Designing a minibinder against a Euplotes crassus autophagy-related protein

The target is an autophagy-related protein from Euplotes crassus.

Target sequence: MEDYKSGPLATRKAASKKATDKFPSKIPIICQKSTSSVLPSLAKSKFLIPKSLEVLEFERLIRKRISLDEREAIFFLINGKIMPRKDSTMEQVYEKEKDEDGFLYVIYTEENFIG

Starting binder sequence: HIYLVPFNQGGATWQVALSLPQMREELRRVMRLLRDGDLSAQERAEWNDFFAELRATYRAARRQ

Co-folded model of the target and the binder:
Amino acid sequence: MEDYKSGPLATRKAASKKATDKFPSKIPIICQKSTSSVLPSLAKSKFLIPKSLEVLEFERLIRKRISLDEREAIFFLINGKIMPRKDSTMEQVYEKEKDEDGFLYVIYTEENFIG
Amino acid sequence: HIYLVPFNQGGATWQVALSLPQMREELRRVMRLLRDGDLSAQERAEWNDFFAELRATYRAARRQ
């Protein structure tokens, strides 16, 4: 039952539009821990990210936010299934993989094959 | 280096990611919105709160 999308599509569209209207140079992202992961959770899941930011830079930002030991691995899965290239810009990922509601949905995990 | 500055709107908190130059540009933009914008009392409060957080983060970042 755990789904990182919640509520009707129209409500989700309104939320993403509201954010981009206020910050037109930013990408609206929902970033959460995978439900199967033992990594620390984020206290807040909603981010507004510069279009030019690379995936690697976003990874570093999340690592810092969850205080992850530099030896611990973190992987991003777009839409729960797609590993983005670390040197792609967030804009490139957004345009290719954004949801119909206007958000980019990202989960993070330590490894997708544990257990 | 990327900084996170909170923006609170209607009970929701967004983490706005900005580089140092982007914070400077954002400070200018928010000052213009507060000076010239047709803002409701609630919107004005939201932008004022963001401005305070942004300014504090910017000043701290510049000292490093």

All structures here are computed models of the binder with its target, and all outcomes are predictions from them rather than measurements.

The first step is Q9E, in the binder's first strand, where glutamine lies against target K18 and K22. Relative to the starting design, Q9E is predicted to strengthen the association with the target. The glutamate keeps both contacts and forms salt bridges with the two lysines, while binder L18 settles against target K26. The gain probably comes from adding a complementary charge with little change in shape. Q9E is carried forward.

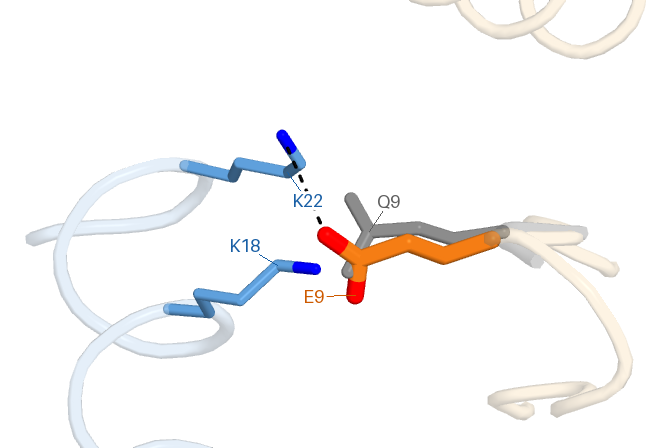
Q9E is shown with the old side chain in gray, the new one in orange and target K18 and K22 in blue. Dashes in these pictures mark polar contacts in a single prediction; the text counts only contacts that most of the models share.

Step two is L4F+W14Y+A17Q. In the first strand, binder L4 touches target F47, L61 and R65. In the second, W14 sits among target A19, P28, K46, F47, L48 and F103, while A17 touches target I49 and pairs with the backbone of L48. The combination likely disfavors complex formation strongly, and is dropped. F4 keeps the same partners and Q17 reaches additional ones, but Y14 loses target P28 and F47. Other contacts go too, including the salt bridge from binder E9 to target K18. Tyrosine may underfill the tryptophan's pocket, though this step cannot separate the three edits.

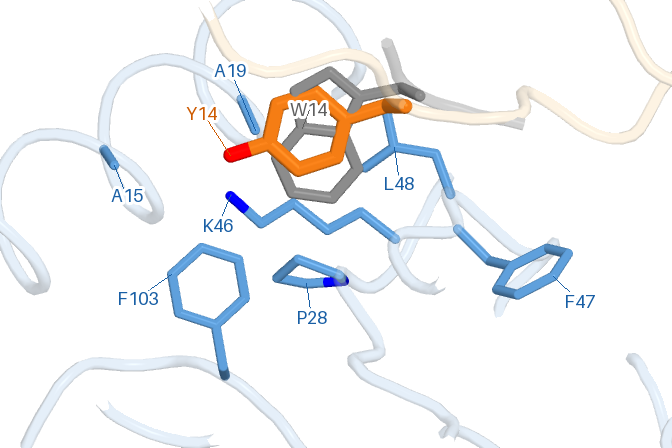
W14Y is shown among target A15, A19, P28, K46, F47, L48 and F103.

Step three, F50A, removes a ring in the binder's second helix that rests on target F23. It is expected to weaken binding greatly, so F50 stays. Alanine makes no lasting contact with the target. Binder A17 picks up target P50, but binder Q22 loses it, and binder R29 loses its hydrogen bond to the backbone of target K22. The ring seems both to cover a hydrophobic surface and to hold the helices in place.

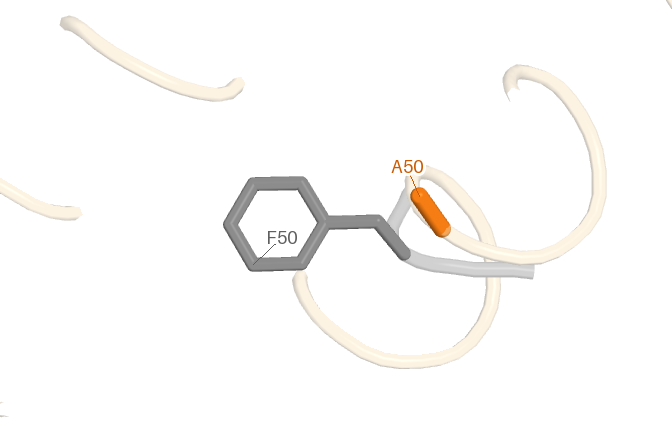
F50A is shown with the old binder laid onto the new pose and no target residue near enough to draw.

Step four is Q22M, in the first helix, where glutamine meets target P50. Compared with the best design so far, it strengthens the modeled association. Methionine touches the same proline, so no new partner explains the gain. Its flexible, nonpolar chain may simply suit the proline ring better than an amide does. Q22M is kept alongside Q9E.

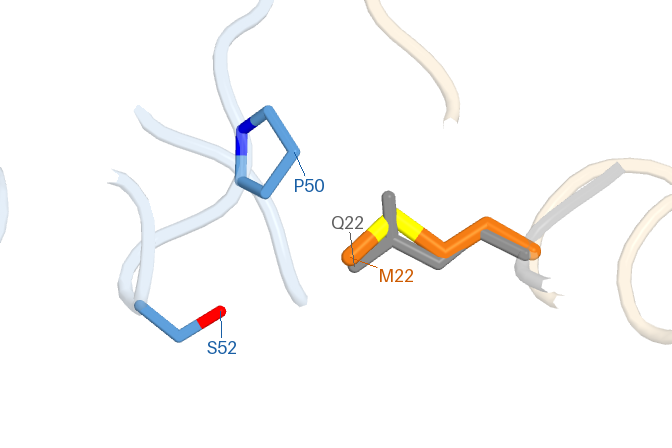
Q22M is shown beside target P50 and S52.

Step five, F7Y, adds a hydroxyl to a first-strand ring lying against target K22 and F23. It likely leaves complex formation about the same. Tyrosine keeps both contacts and adds a hydrogen bond to the lysine. Such a bond may gain little because both groups could otherwise bond to water. F7 stays.

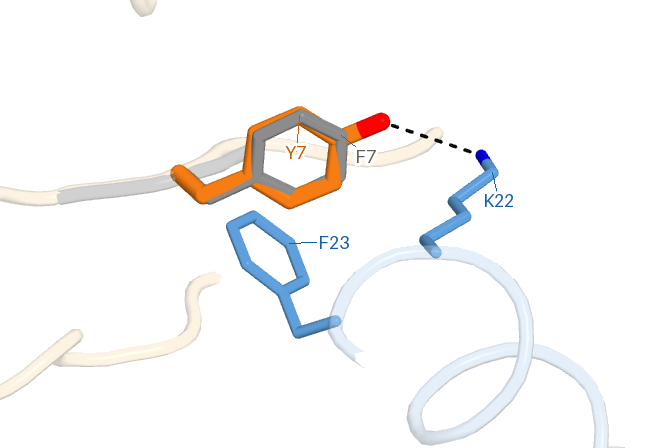
F7Y is shown with target K22 and F23.

Step six is Q15L, in the second strand. The glutamine touches target K44 and F47, hydrogen-bonds to R65, and pairs its backbone with those of K46 and L48. Q15L is expected to leave binding essentially as is. Leucine replaces the hydrogen bond to target R65 with simple packing and preserves the rest, which suggests that the amide is dispensable. The edit is not kept.

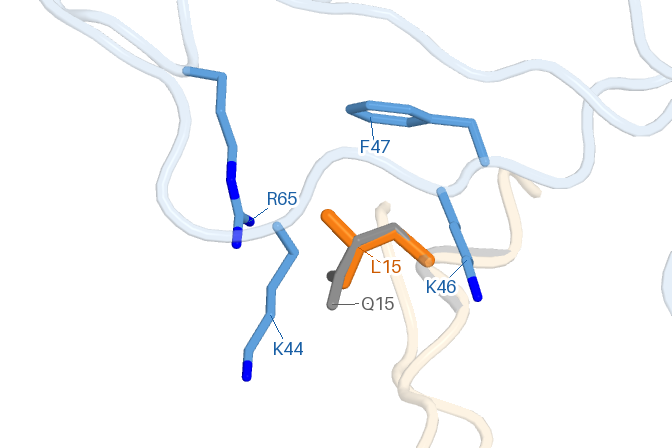
Q15L is shown with target K44, K46, F47 and R65.

Step seven is F7W+E9R+T13L, across both strands. Binder F7 touches target K22 and F23, binder E9 pairs with target K18 and K22, and binder T13 meets target K44. Relative to the best design so far, the predicted association is much weaker, and the edits are discarded. W7 additionally reaches target A19 and L48, and L13 keeps its partner, but R9 loses the salt bridges and puts a positive charge near target K22. Repulsion is a plausible cause, although the other edits may contribute.

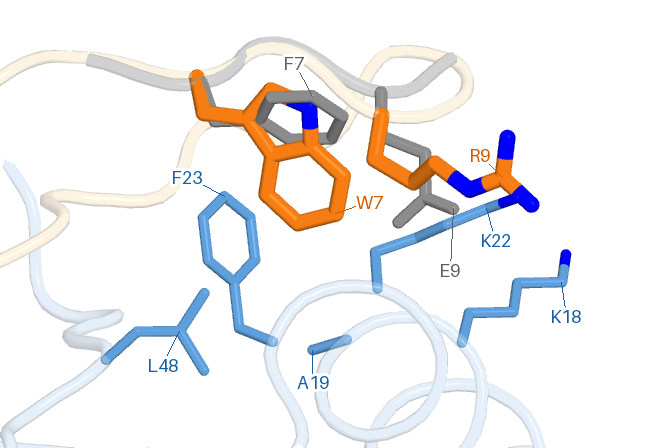
F7W and E9R are shown with target K18, A19, K22, F23 and L48.

Step eight, H1Q, changes the binder's N-terminal residue, which has no stable partner on the target. Complex formation is likely almost unaffected. Glutamine only grazes target K64, presumably too lightly to matter, and the best design so far is unchanged.

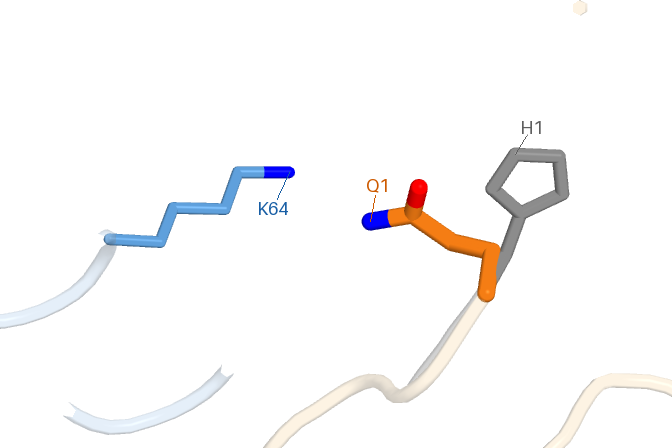
H1Q is shown near target K64.

Step nine is E9Q+Q15K+M22L. Binder E9 bridges to target K18 and K22, binder Q15 lies along the target strand and hydrogen-bonds to its R65, and binder M22 covers target P50. Together the edits are expected to weaken binding greatly, and none is kept. Q9 gives up the salt bridges, K15 brings a like charge close to target R65, and L22 still touches the proline. Undoing the favorable Q9E probably accounts for some of the loss, and repulsion may add to it. The effect of M22L alone is unknown.

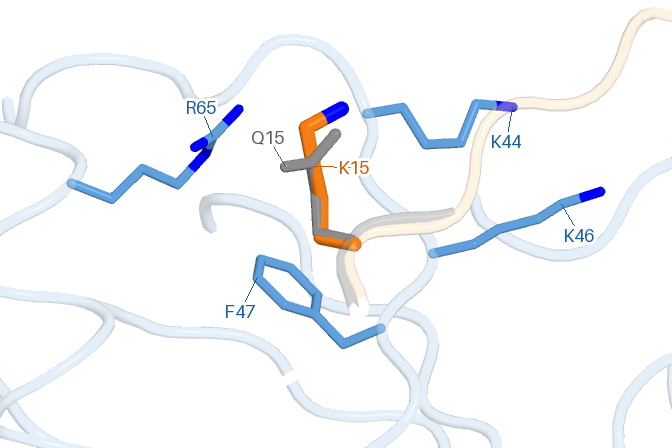
Q15K is shown with target K44, K46, F47 and R65.

Step ten, L4N, replaces the first-strand leucine that nestles against target F47, L61 and R65. The computed association is weaker than for the best design so far. Asparagine retains only the arginine contact. Although close to leucine in size, it is polar, and probably a poor match for the two hydrophobic residues. L4 stays.

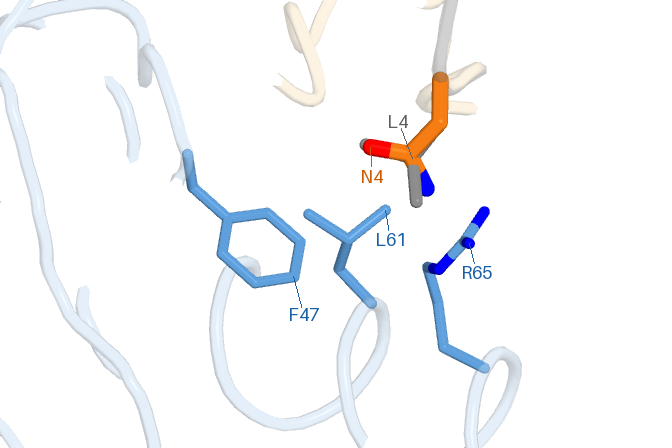
L4N is shown with target F47, L61 and R65.

Step eleven is H1Q+A12G+F50Y. Binder H1 has no steady partner, A12 in the second strand brushes target K46, and binder F50 rests on target F23. The combination likely favors complex formation, and all three edits are carried forward. Q1 and G12 only skim target K64 and K46, respectively, and Y50 stays on target F23. Binder E9 loses its packing on both target lysines and its salt bridge to K18, so the contacts do not explain the gain. H1Q alone makes little difference, which points toward A12G, F50Y or a joint effect.

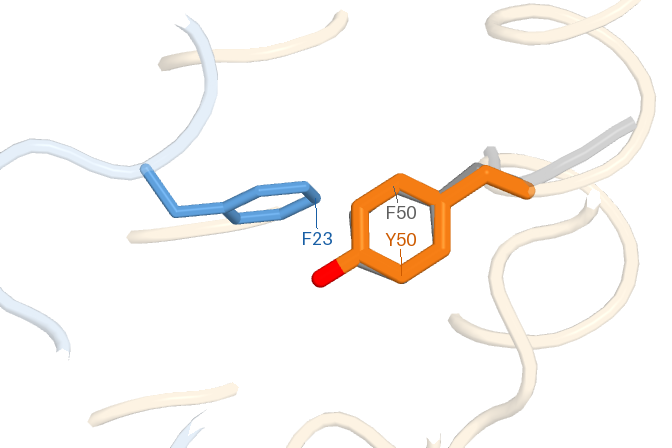
F50Y is shown against target F23.

Step twelve, W14E, replaces the second-strand tryptophan surrounded by target A19, P28, K46, F47, L48 and F103. It is expected to weaken binding severely. Glutamate touches only target K46 and L48. A small, charged side chain probably leaves this largely hydrophobic pocket unfilled and is costly to take out of water. The tyrosine in step two also loses contacts here, consistent with a need for a large ring. W14 stays.

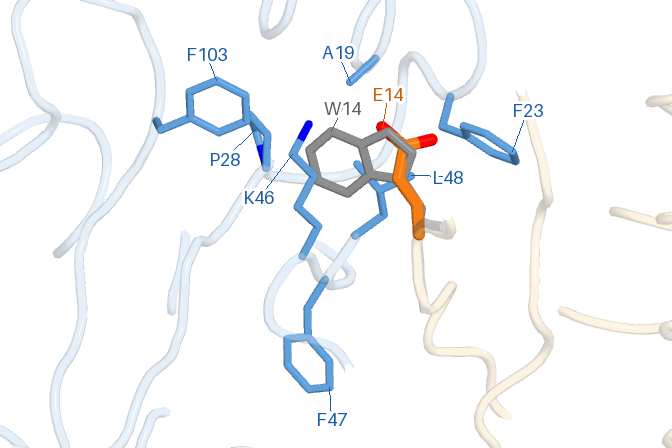
W14E is shown among target A19, F23, P28, K46, F47, L48 and F103.

Step thirteen is A61V, near the end of the second helix, where alanine makes no sustained contact with the target. Relative to the best design so far, the predicted association hardly changes. Valine finds no partner either, presumably because this position lies outside the interface. The edit is set aside.

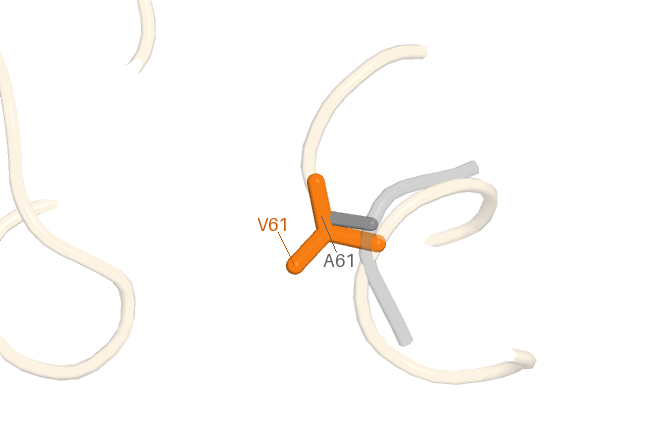
A61V is shown with no target residue close enough to draw.

Step fourteen is Q15D+R29E+W47E. Binder Q15 touches target K44 and F47 and hydrogen-bonds to R65. R29, in the binder's first helix, bonds to the backbone of target K22, and W47, in its second helix, leans on target K22 and F23. The set likely disfavors complex formation strongly, and is dropped. D15 forms salt bridges with target K44 and R65, and E47 forms one with target K22, while binder E9 switches from that lysine to target K18. However, E29 loses hold of the target, and the tryptophan's packing is gone. New charge pairs apparently cannot make up for these losses, though no single edit can be blamed.

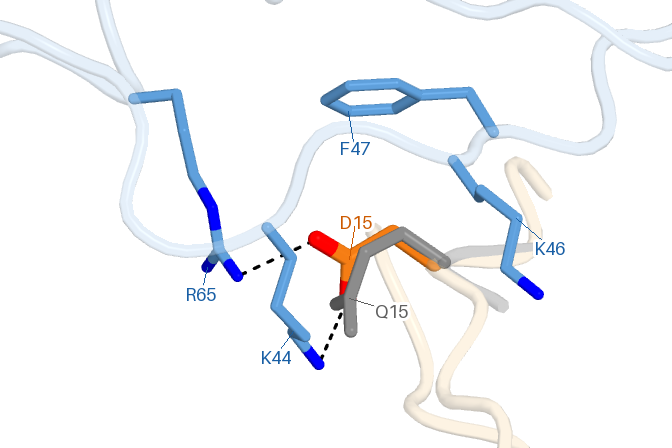
Q15D is shown with target K44, K46, F47 and R65.

Step fifteen, L18N, alters a second-strand leucine that now only brushes target K26. It is expected to leave binding much as it is. Asparagine hydrogen-bonds to that lysine, as does the backbone of binder A17. As with F7Y, competition from water may cancel the benefit. L18 stays.

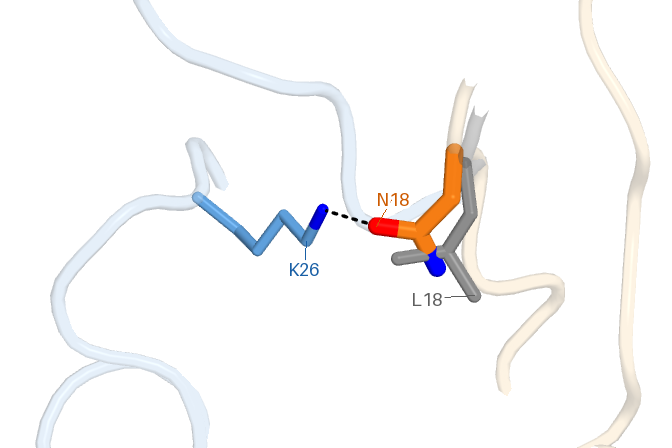
L18N is shown beside target K26.

Step sixteen, Q15M, returns to the glutamine that touches target K44 and F47 and bonds to R65. The modeled association is about equal to that of the best design so far. Methionine loses the bond to the arginine but keeps the packing and backbone pairing, which again seem to matter more. It is not adopted.

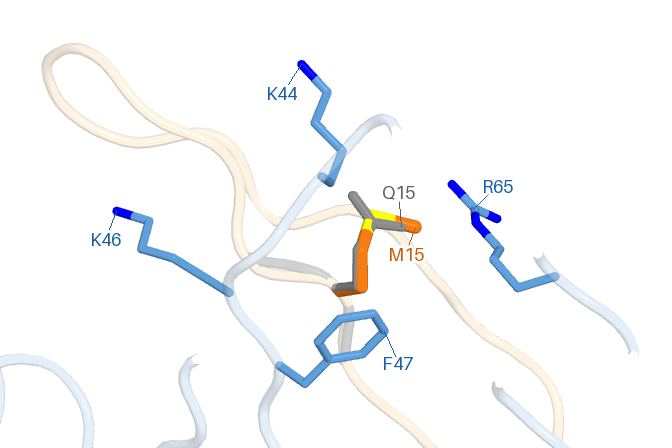
Q15M is shown with target K44, K46, F47 and R65.

Step seventeen, Q15T, puts a short, branched residue in place of the same glutamine, with its contacts to target K44, F47 and R65. It likely has little effect on complex formation, and is not kept. Threonine retains the backbone pairing and target F47 but loses K44 and R65, and binder L4 slips off target F47. Threonine's preference for strands may offset these losses, or they may simply cost little.

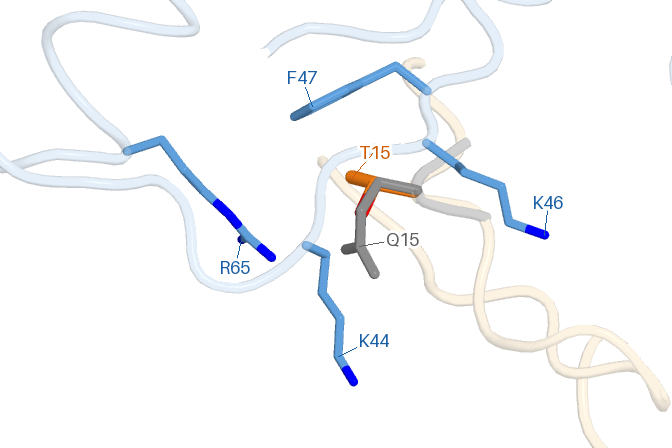
Q15T is shown with target K44, K46, F47 and R65.

The best design overall comes from step eleven and carries H1Q+Q9E+A12G+Q22M+F50Y. It is predicted to bind far better than the starting design, and its interface is modeled with confidence.

Final binder sequence: QIYLVPFNEGGGTWQVALSLPMMREELRRVMRLLRDGDLSAQERAEWNDYFAELRATYRAARRQ

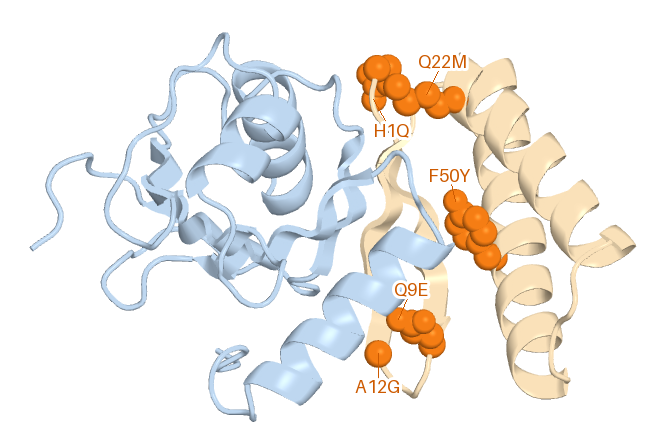
The final complex is shown with the target in pale blue, the binder in pale orange and the side chains that differ from the start as orange spheres.

For this target, the predictions favor a binder strand that pairs with the backbone of target K46 and L48 through binder positions 15 and 17, supported by hydrophobic side chains. Binder position 14 does best with tryptophan, in the pocket lined by target P28, L48 and F103, and position 4 with a nonpolar residue such as leucine against target F47 and L61. Position 50 calls for an aromatic ring on target F23, a residue that binder F7, V16 and W47 also cover. Methionine is favored over glutamine at position 22, next to target P50, and glutamate is favored at position 9, near target K18 and K22. Position 15 accepts varied uncharged side chains.

The predictions argue against shrinking the hydrophobic anchors at binder positions 4, 14 and 50 or swapping them for small polar residues. Less certainly, since the evidence comes from combined edits, they disfavor positive charge at positions 9 and 15 and giving up binder R29 and W47 for acidic residues. Extra hydrogen bonds to the target's lysines bring no clear predicted gain.